# Designing a minibinder for Ciona intestinalis glutathione transferase

The target is a glutathione transferase from Ciona intestinalis.

Target sequence: MGENDTERALVDMYTEGIMDMSNVGLAYPFKPDKAQFWSENKEKLGTKYFSVYENILQTTNNGHLVGNKQTMADVLLFESFVHYLHIDKDVLNNYPNLQKFMASQKEIPWVQKFLQPGSNRKPFPDEKYVAMVAEIFFS

Starting design: ERAELARILEEELPEEGEEIAPLFQAPFGLFIAYIEDGDLTPRQRERGLRRFRRIARAFVRAYRRRRR

Co-folded model of the target and the binder:
């Protein structure tokens, strides 16, 4: 049996929440005081978002948010935390199921290929990225 | 697949067109790779593309609002 309507609805709902979470971190390169921004938001991100996905992963107990196979919700969650871990290597210290999730996603062959040197992967958004946004939209 | 993603970006940003593709590769490179290189059914790919359209639309609107 393929994916059912309930699973598709959960994927859509979780991706909405994951994108809300991701938008906080995507603002980081634009902040004039990045350390202050991070110190003000790290615990709030944990209580508002990380704990939700931690609990979902504990409930499913199979390395996926929905069903028993990778969905786009898993991919977006994984990518969001790749970026958060770049900001703060300790951000997942209190979230063992998110830690296990990150490890399991890295075992997927296409994910490994993307993360290896020589892929089409671009640097994390930084001051060059901010300048590119400004050039396209603010000039 | 790549043609589809480029087409979506051209629809959302006709004036900026191909100049904006790098804006999404840095924050969403993994999701783009999932759509392009993942082992997806046609339905899963369609849903991924629809999600990317929503992400792109939201980002463009957010960046345009910062222009002030």
């Amino acid at each position: 049996m393929g994916e059912n309507d309930t699973e598709r609805a959960l994927v859509d709902m979780y991706t909405e929440g994951i994108m809300d979470m991701s938008n906080v971190g995507l603002a980081y390169p634009f902040k004039p005081d990045k350390a202050q921004f991070w110190s003000e938001n790290k615990e709030k991100l944990g209580t508002k978002y990380f704990s939700v996905y931690e609990n979902i992963l504990q409930t499913t107990n199979n390395g996926h948010l929905v069903g028993n196979k990778q969905t786009m919700a898993d991919v977006l969650l994984f990518e969001s935390f790749v970026h958060y871990l770049h900001i703060d290597k300790d951000v997942l210290n209190n979230y063992p199921n998110l830690q296990k999730f990150m490890a399991s996603q890295k075992e997927i062959p296409w994910v490994q290929k993307f993360l290896q040197p020589g892929s089409n992967r671009k640097p994390f958004p930084d001051e060059k990225y901010v300048a590119m946004v400004a050039e396209i939209f603010f000039s | 697949e790549r043609a589809e993603l480029a087409r979506i970006l051209e629809e959302e940003l006709p004036e900026e067109g191909e100049e904006i593709a790098p804006l999404f590769q840095a924050p969403f490179g993994l999701f783009i790779a999932y759509i392009e290189d993942g082992d997806l059914t046609p339905r899963q790919r369609e849903r991924g593309l629809r999600r990317f359209r929503r992400i792109a639309r939201a980002f463009v609107r957010a960046y345009r609002r910062r222009r002030r």

All structures and binding effects described here are computed, and none has been measured.

## Helix 2 and the surface around target Glu79

The starting binder is the template for Pro22→Ser/Gly29→Ile. Its Pro22 grazes target Met132, and the backbone of Gly29 hydrogen-bonds to target Glu79. The design comes out far behind in the prediction, with no reliable placement on the target. A branched side chain may not fit where glycine approaches so closely, though the serine could contribute.

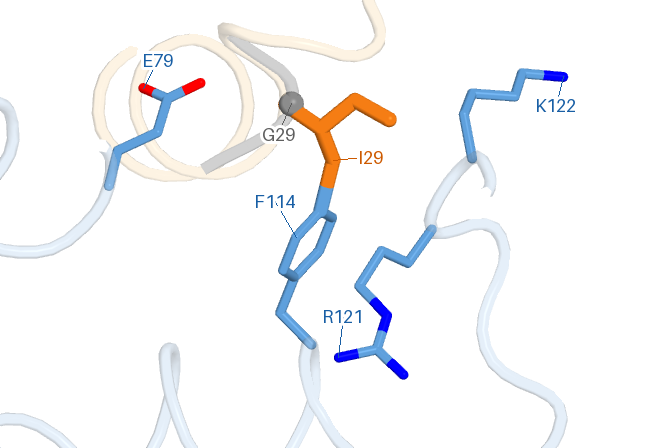
Gly29→Ile near target Glu79 and Phe114, with the old side chain gray, the new one orange and target residues blue. Dashes in these pictures mark polar contacts in a single prediction; only those that persist from model to model count as bonds in the text.

Leu30→Val/Ile55→Leu alters a leucine seated against target Phe78, Glu79, Trp110 and Phe114, and an isoleucine resting on target Met19. This design is expected to be a weaker binder. Val30 keeps the same partners, but Leu55 hardly reaches Met19. A looser fit at either position could explain the decline.

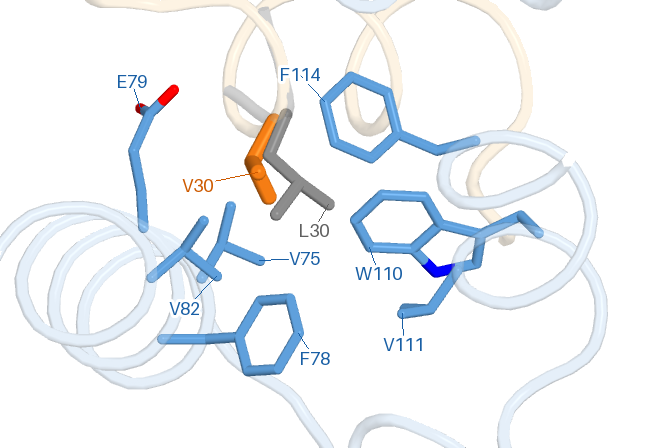
Leu30→Val among target Phe78, Glu79, Trp110 and Phe114.

In Leu23→Ser/Gln25→Asn/Phe28→Lys, the outgoing leucine covers target Tyr129, Met132, Val133, Ile136 and Phe137, the glutamine meets target Lys122, and the phenylalanine touches target Met19 and Leu26. The design scores far below the template. Ser23 only skims its patch and Asn25 has no lasting partner. Lys28 gains a salt bridge to Glu79 but leaves Leu26, and the new charge pair probably cannot repay the lost nonpolar contact.

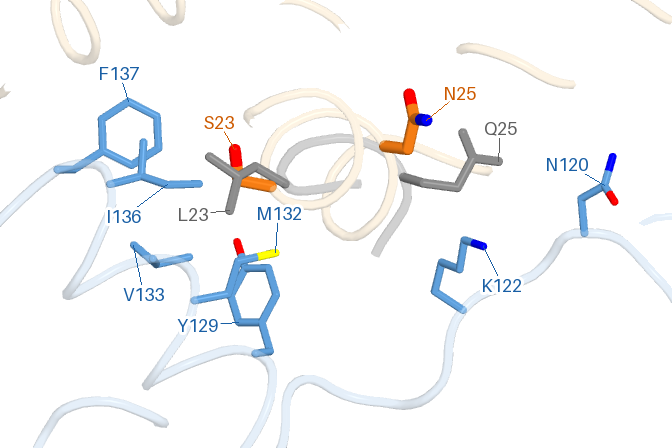
Leu23→Ser and Gln25→Asn with target Lys122, Tyr129, Met132 and Phe137.

Next is Glu19→His/Tyr34→Lys. Binder Glu19 brushes target Ile136, while Tyr34 lies against target Met72, Val75 and Trp110 and hydrogen-bonds to the Met72 backbone. A much weaker binder is expected. His19 stays peripheral, whereas Lys34 loses Val75 and the hydrogen bond. A flexible, charged chain is probably a poor replacement for a ring on this nonpolar surface.

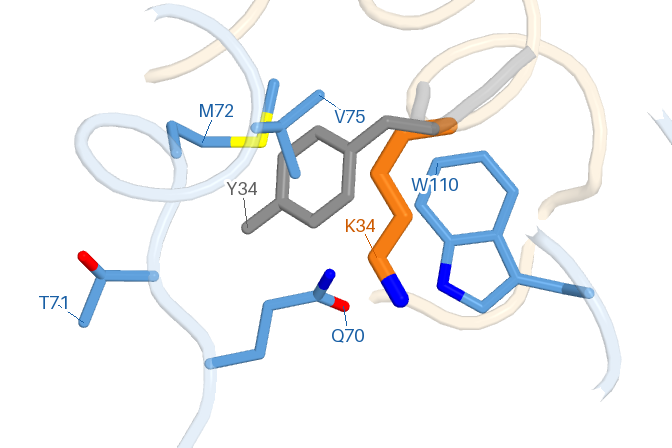
Tyr34→Lys beside target Met72, Val75 and Trp110.

Leu30→Asn/Tyr34→Glu/Arg66→Trp replaces both binder residues that flank Ala33 against target Trp110, plus an arginine touching target Phe138. The prediction puts it far behind and finds no dependable binding arrangement. Burying polar groups at positions 30 and 34 is a likely cost, although Trp66 cannot be excluded.

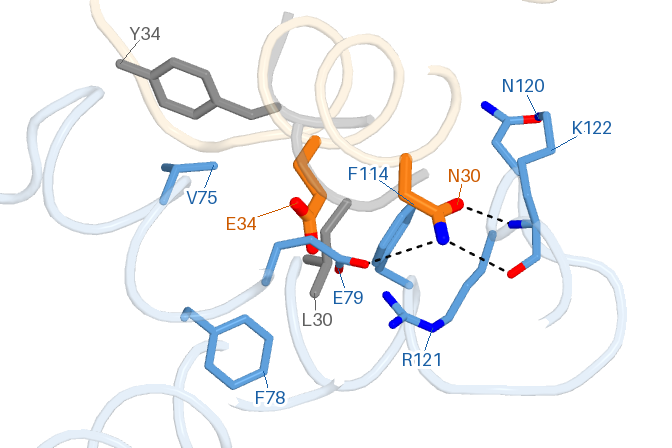
Leu30→Asn and Tyr34→Glu with target Val75, Phe78, Glu79 and Phe114.

## Helix 3 and the patch at target Met72

Ile20→Val/Arg51→Tyr/Arg54→Asn changes a residue at the edge of target Ile136 and Phe137, and arginines that form salt bridges with target Glu16. Arg51 also touches target Thr15 and Met72. The design scores about level with the template, which is retained. Val20 just reaches Ile136, Tyr51 keeps only Thr15, and Asn54 makes no regular contact. The salt bridges seem dispensable, perhaps because water competes for those charges.

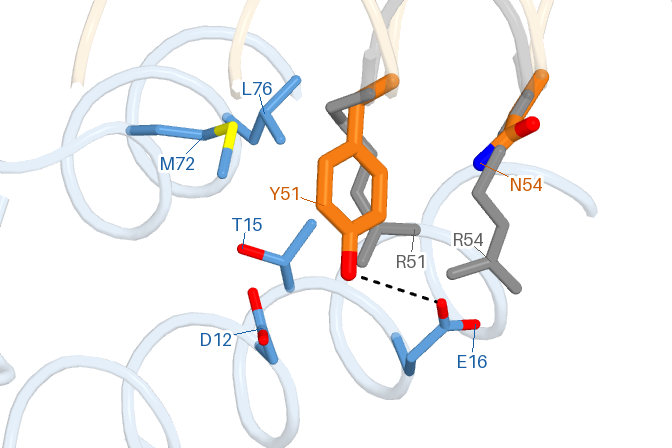
Arg51→Tyr and Arg54→Asn near target Thr15, Glu16 and Met72.

Tyr34→Phe/Ala58→Gly/Tyr63→Phe removes the hydroxyls from tyrosines that hydrogen-bond to the target's Met72 backbone and Tyr129, respectively; Ala58 has no stable target partner. Predicted binding is essentially unchanged, and the template stays. Phe34 keeps its nonpolar neighbors and adds target Thr71, Phe63 still meets target Phe30, Val133 and Phe137, and Gly58 remains unengaged. Nonpolar contact appears to matter more than either hydrogen bond.

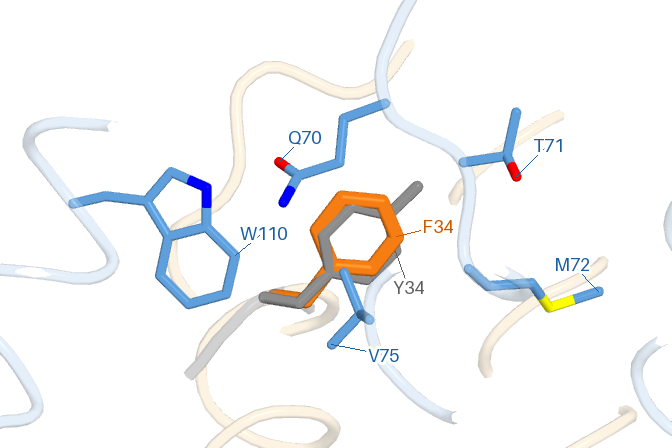
Tyr34→Phe beside target Thr71, Met72, Val75 and Trp110.

Leu30→Lys/Arg51→Gln exchanges the leucine against target Phe78 and Phe114 and an arginine paired with target Glu16. The design scores far below the template, and its position on the target is uncertain. Since that salt bridge was lost earlier without apparent harm, suspicion falls on placing Lys30's charge among aromatic rings.

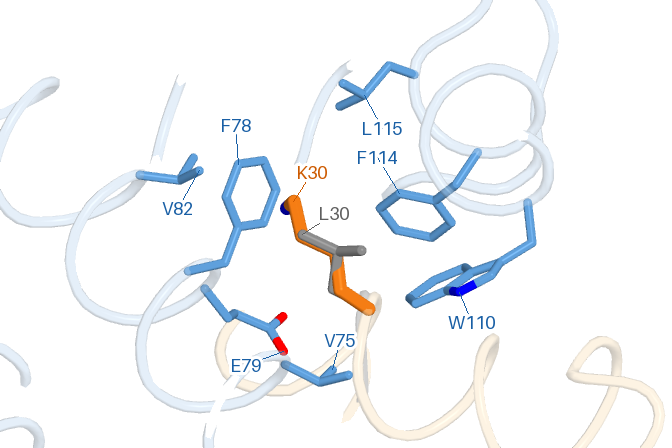
Leu30→Lys among target Phe78, Glu79, Trp110 and Phe114.

In Ala33→Val/Tyr34→Leu/Gln44→Arg, the original alanine sits against target Trp110 and Phe114, the tyrosine spans target Met72, Val75 and Trp110, and the glutamine grazes target Glu3. The result is expected to be a far weaker binder, and no convincing complex emerges. Valine may crowd the target's rings, or leucine may fail to supply tyrosine's flat face.

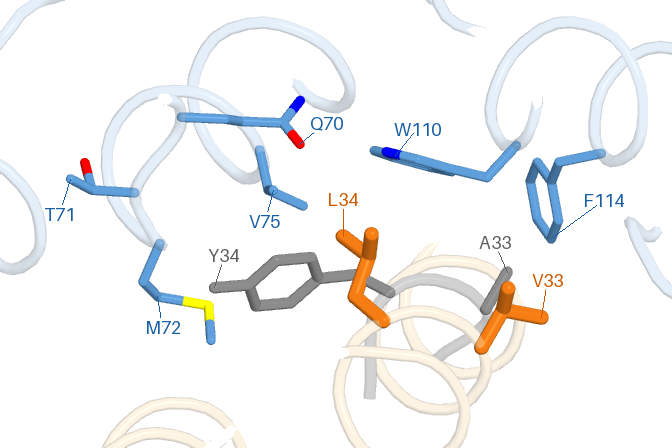
Ala33→Val and Tyr34→Leu near target Met72, Trp110 and Phe114.

## The middle of helix 2, from target Tyr129 to Trp110

Pro27→Gln/Gly48→Ser replaces a proline that touches target Pro125 and Tyr129 and hydrogen-bonds through its backbone to target His83, along with a glycine lightly touching target Met72. It comes out ahead in the prediction and becomes the template. Gln27 preserves proline's contacts, reaches target Leu26 and adds a hydrogen bond to Tyr129. Ser48 remains marginal, so glutamine is the likelier source of the gain, though it is not tested alone.

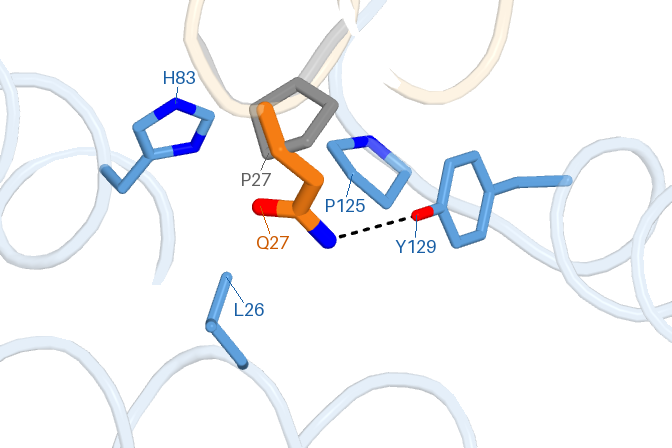
Pro27→Gln among target Leu26, His83, Pro125 and Tyr129.

On this template comes Leu30→Phe/Gly38→Ala/Arg47→His. Leu30 occupies the hollow by target Phe78 and Phe114, Gly38 skims target Trp110, and Arg47 touches target Arg8 and pairs with target Asp12. The prediction is roughly a tie, so none of these substitutions is kept. Phe30 in the binder leaves Trp110 but reaches target Val82, Leu115 and Arg121, while Ala38 settles against Trp110 and His47 hydrogen-bonds to Asp12. The hollow apparently accommodates a larger hydrophobic group.

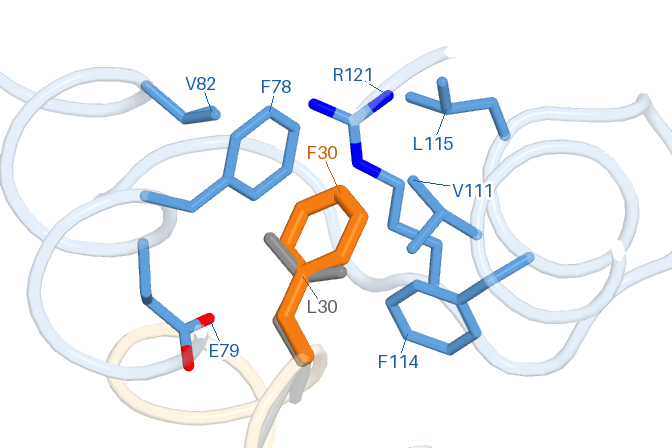
Leu30→Phe among target Phe78, Val82, Phe114, Leu115 and Arg121.

Gln27→Tyr/Leu30→Ala/Phe31→Leu changes the glutamine bonded to target Tyr129, the leucine reaching target Phe78, and a phenylalanine against target Met72 and Leu76. This design falls far behind in the prediction. Leu31 keeps its partners, but Ala30 no longer reaches Phe78, and Tyr27 loses Tyr129 and the backbone bond to target His83. An underfilled hollow and broken hydrogen bonds could both contribute.

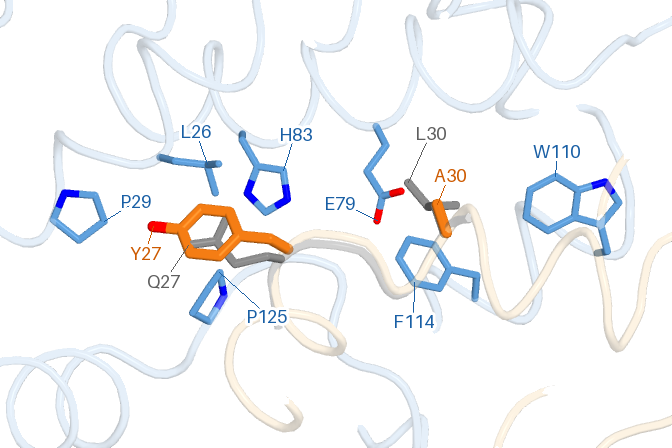
Leu30→Ala and Gln27→Tyr with target Leu26, His83, Trp110 and Phe114.

Ile20→Met/Gln27→Tyr/Gly38→Trp involves binder residues that respectively contact target Phe137, bond to target His83 and Tyr129, and brush target Trp110. Much weaker binding is expected, with no trustworthy docking position. Tyr27 is shared with the previous design and may fit poorly, but a bulky Trp38 could also disturb the binder's loop.

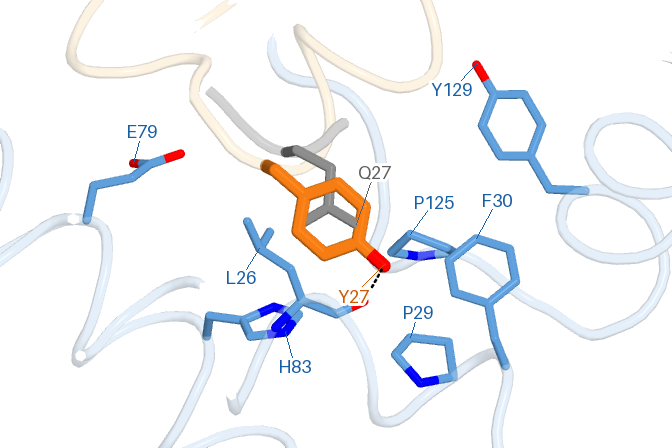
Gln27→Tyr near target Leu26, His83, Pro125 and Tyr129.

With Gln27→Val/Gln44→Phe, the binder gives up one glutamine bonded to target Tyr129 and another bonded to the backbone of target Met1. It scores far below the template and yields no well-defined complex. Valine's side chain cannot hydrogen-bond, and its branching may crowd the backbone near target His83. The effect of Phe44 cannot be separated out.

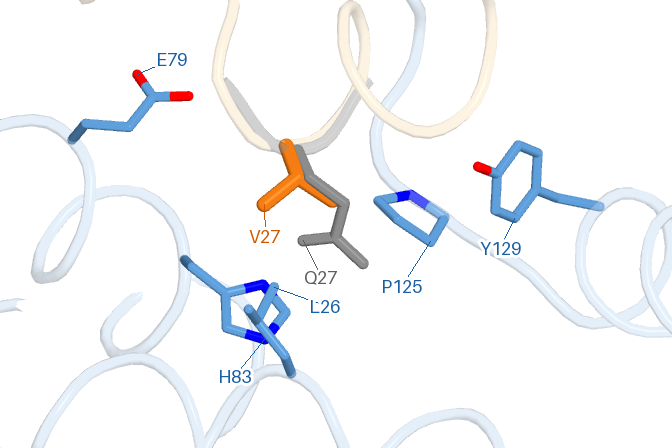
Gln27→Val near target Leu26, His83, Pro125 and Tyr129.

## The flanking patches at target Phe137 and Met72

Leu23→Trp/Ser48→Val enlarges a leucine lying across target Tyr129, Met132, Val133 and Ile136, and a serine just touching target Met72. The design comes out far behind in the prediction. Val48 gains firmer contact with Met72, but Trp23 lies against target Phe30, Val133 and Phe137, and binder Gln27 loses its hold on Tyr129. The large indole may disrupt how this stretch of helix sits.

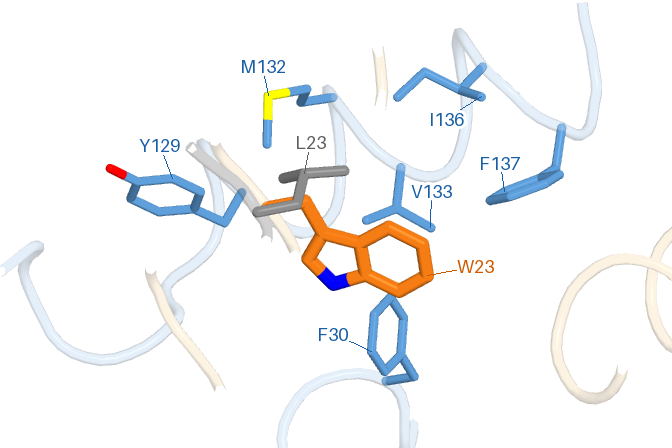
Leu23→Trp with target Phe30, Tyr129, Met132, Val133 and Phe137.

Tyr34→Trp/Arg47→Pro swaps the ring on the target's Met72 patch and the arginine paired with target Asp12. The design scores on a par with the template and is not carried forward. Trp34 covers the same patch and extends to target Gln70, while Pro47 only grazes Met72. Another aromatic ring seems acceptable at 34 and the salt bridge optional, although opposing effects could cancel.

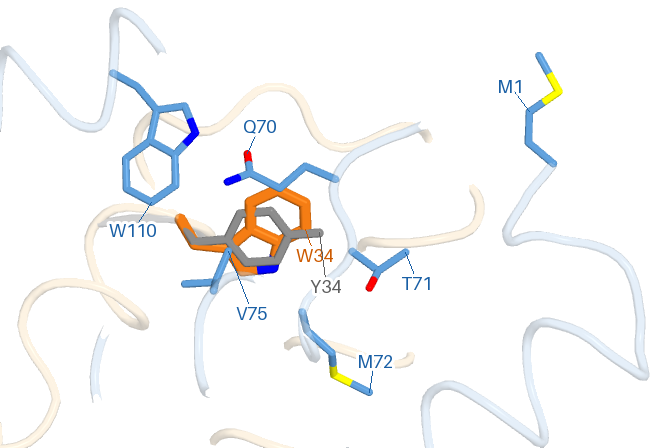
Tyr34→Trp beside target Gln70, Thr71, Met72, Val75 and Trp110.

In Ile20→Leu/Tyr63→Phe, the isoleucine touches target Phe137, and the tyrosine contacts target Phe30, Val133 and Phe137 while hydrogen-bonding to target Tyr129. Neither stronger nor weaker binding is expected, and the template stands. Leu20 adds target Ile136, and Phe63 loses Tyr129 but keeps the rest. Again the hydroxyl at 63 looks unnecessary.

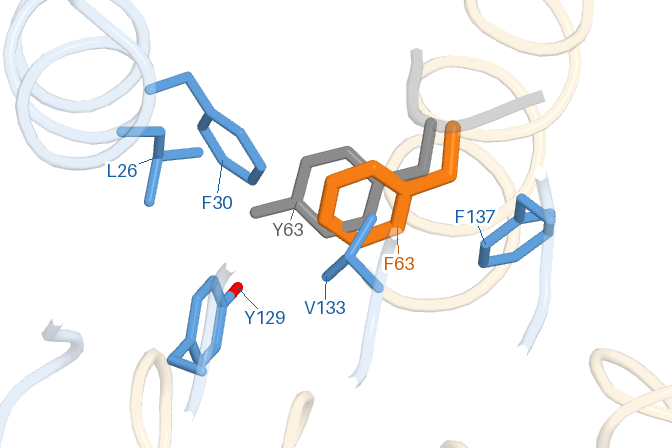
Tyr63→Phe near target Phe30, Tyr129, Val133 and Phe137.

Gln27→Leu/Tyr34→Leu/Arg67→Ile removes the glutamine bonded to target Tyr129, the ring against target Met72 and Trp110, and an arginine that touches target Phe138 and bonds to the neighboring backbone. It scores far below the template, without a credible bound arrangement. Both leucines echo earlier setbacks, losing a polar group at 27 and an aromatic face at 34, but the blame cannot be apportioned.

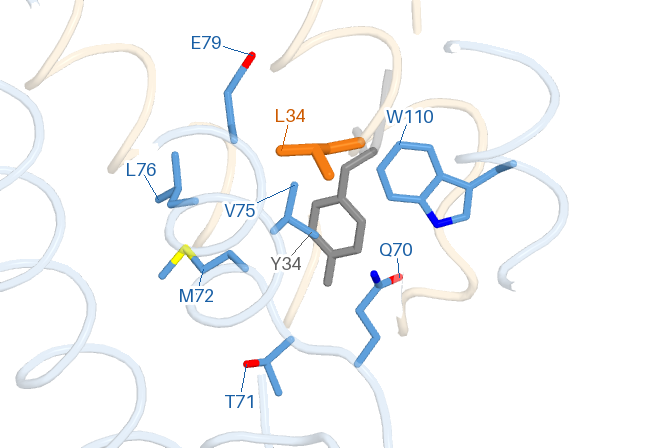
Tyr34→Leu, laid onto the template's pose, near target Met72, Val75 and Trp110.

Glu19→Arg/Leu23→Pro/Tyr63→Leu changes binder residues touching, in turn, target Ile136, the target's Tyr129 and Met132 patch, and the surface around target Phe30 and Phe137. This design is expected to be a stronger binder and becomes the template. Arg19 still meets Ile136, Pro23 keeps only Tyr129 and Met132, and Leu63 retains target Phe30, Val133 and Phe137. These contacts do not explain the gain. Proline might stiffen the local backbone, but no substitution is isolated.

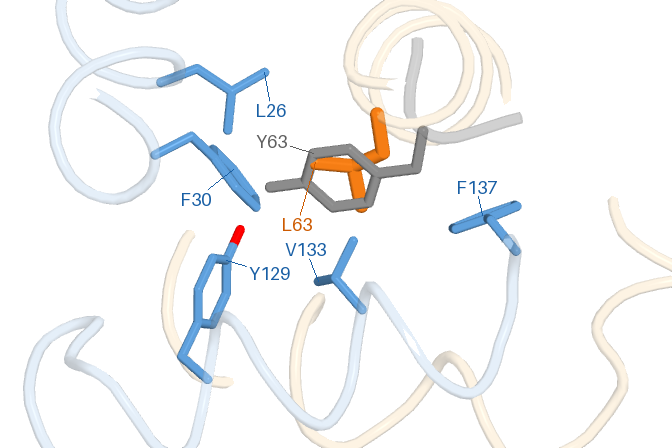
Tyr63→Leu near target Phe30, Tyr129, Val133 and Phe137.

## The whole interface

The best design overall combines Glu19→Arg/Leu23→Pro/Pro27→Gln/Gly48→Ser/Tyr63→Leu. It scores above the starting design, and its interface is predicted with confidence.

Final design: ERAELARILEEELPEEGERIAPPFQAQFGLFIAYIEDGDLTPRQRERSLRRFRRIARAFVRALRRRRR

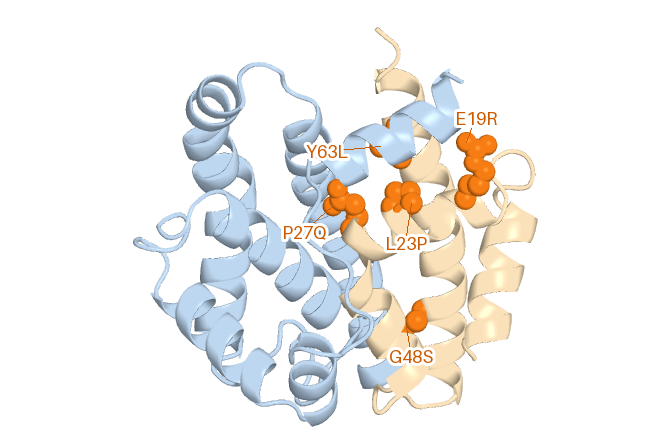
The final complex, with the target pale blue, the binder pale orange and side chains that differ from the start as orange spheres.

The predictions favor a largely hydrophobic helix 2, with the backbone of binder residues 29 to 31 hydrogen-bonded to target Glu79. Binder position 30 suits leucine or phenylalanine against target Phe78 and Phe114, whereas designs with smaller or polar residues there fall behind. Position 34 suits an aromatic ring across target Met72, Val75 and Trp110, and designs carrying leucine or a charge there fare badly. Keeping Gly29 and Ala33 small looks prudent.

At binder position 27, the predictions favor glutamine, which bonds to target Tyr129 while its backbone holds target His83. Proline is workable, but tyrosine, valine and leucine appear only in much weaker designs. Position 23 favors a modest nonpolar residue, proline or leucine, against target Tyr129 and Met132, rather than serine or tryptophan. Position 63 accepts leucine or an aromatic ring against target Phe30, Val133 and Phe137.

The salt bridges from binder positions 47, 51 and 54 to target Asp12 and Glu16 appear negotiable. Since every design changes several residues together, these preferences are inferences. What the predictions most consistently disfavor is adding charge to, or removing bulk from, the hydrophobic contacts at binder positions 30 and 34.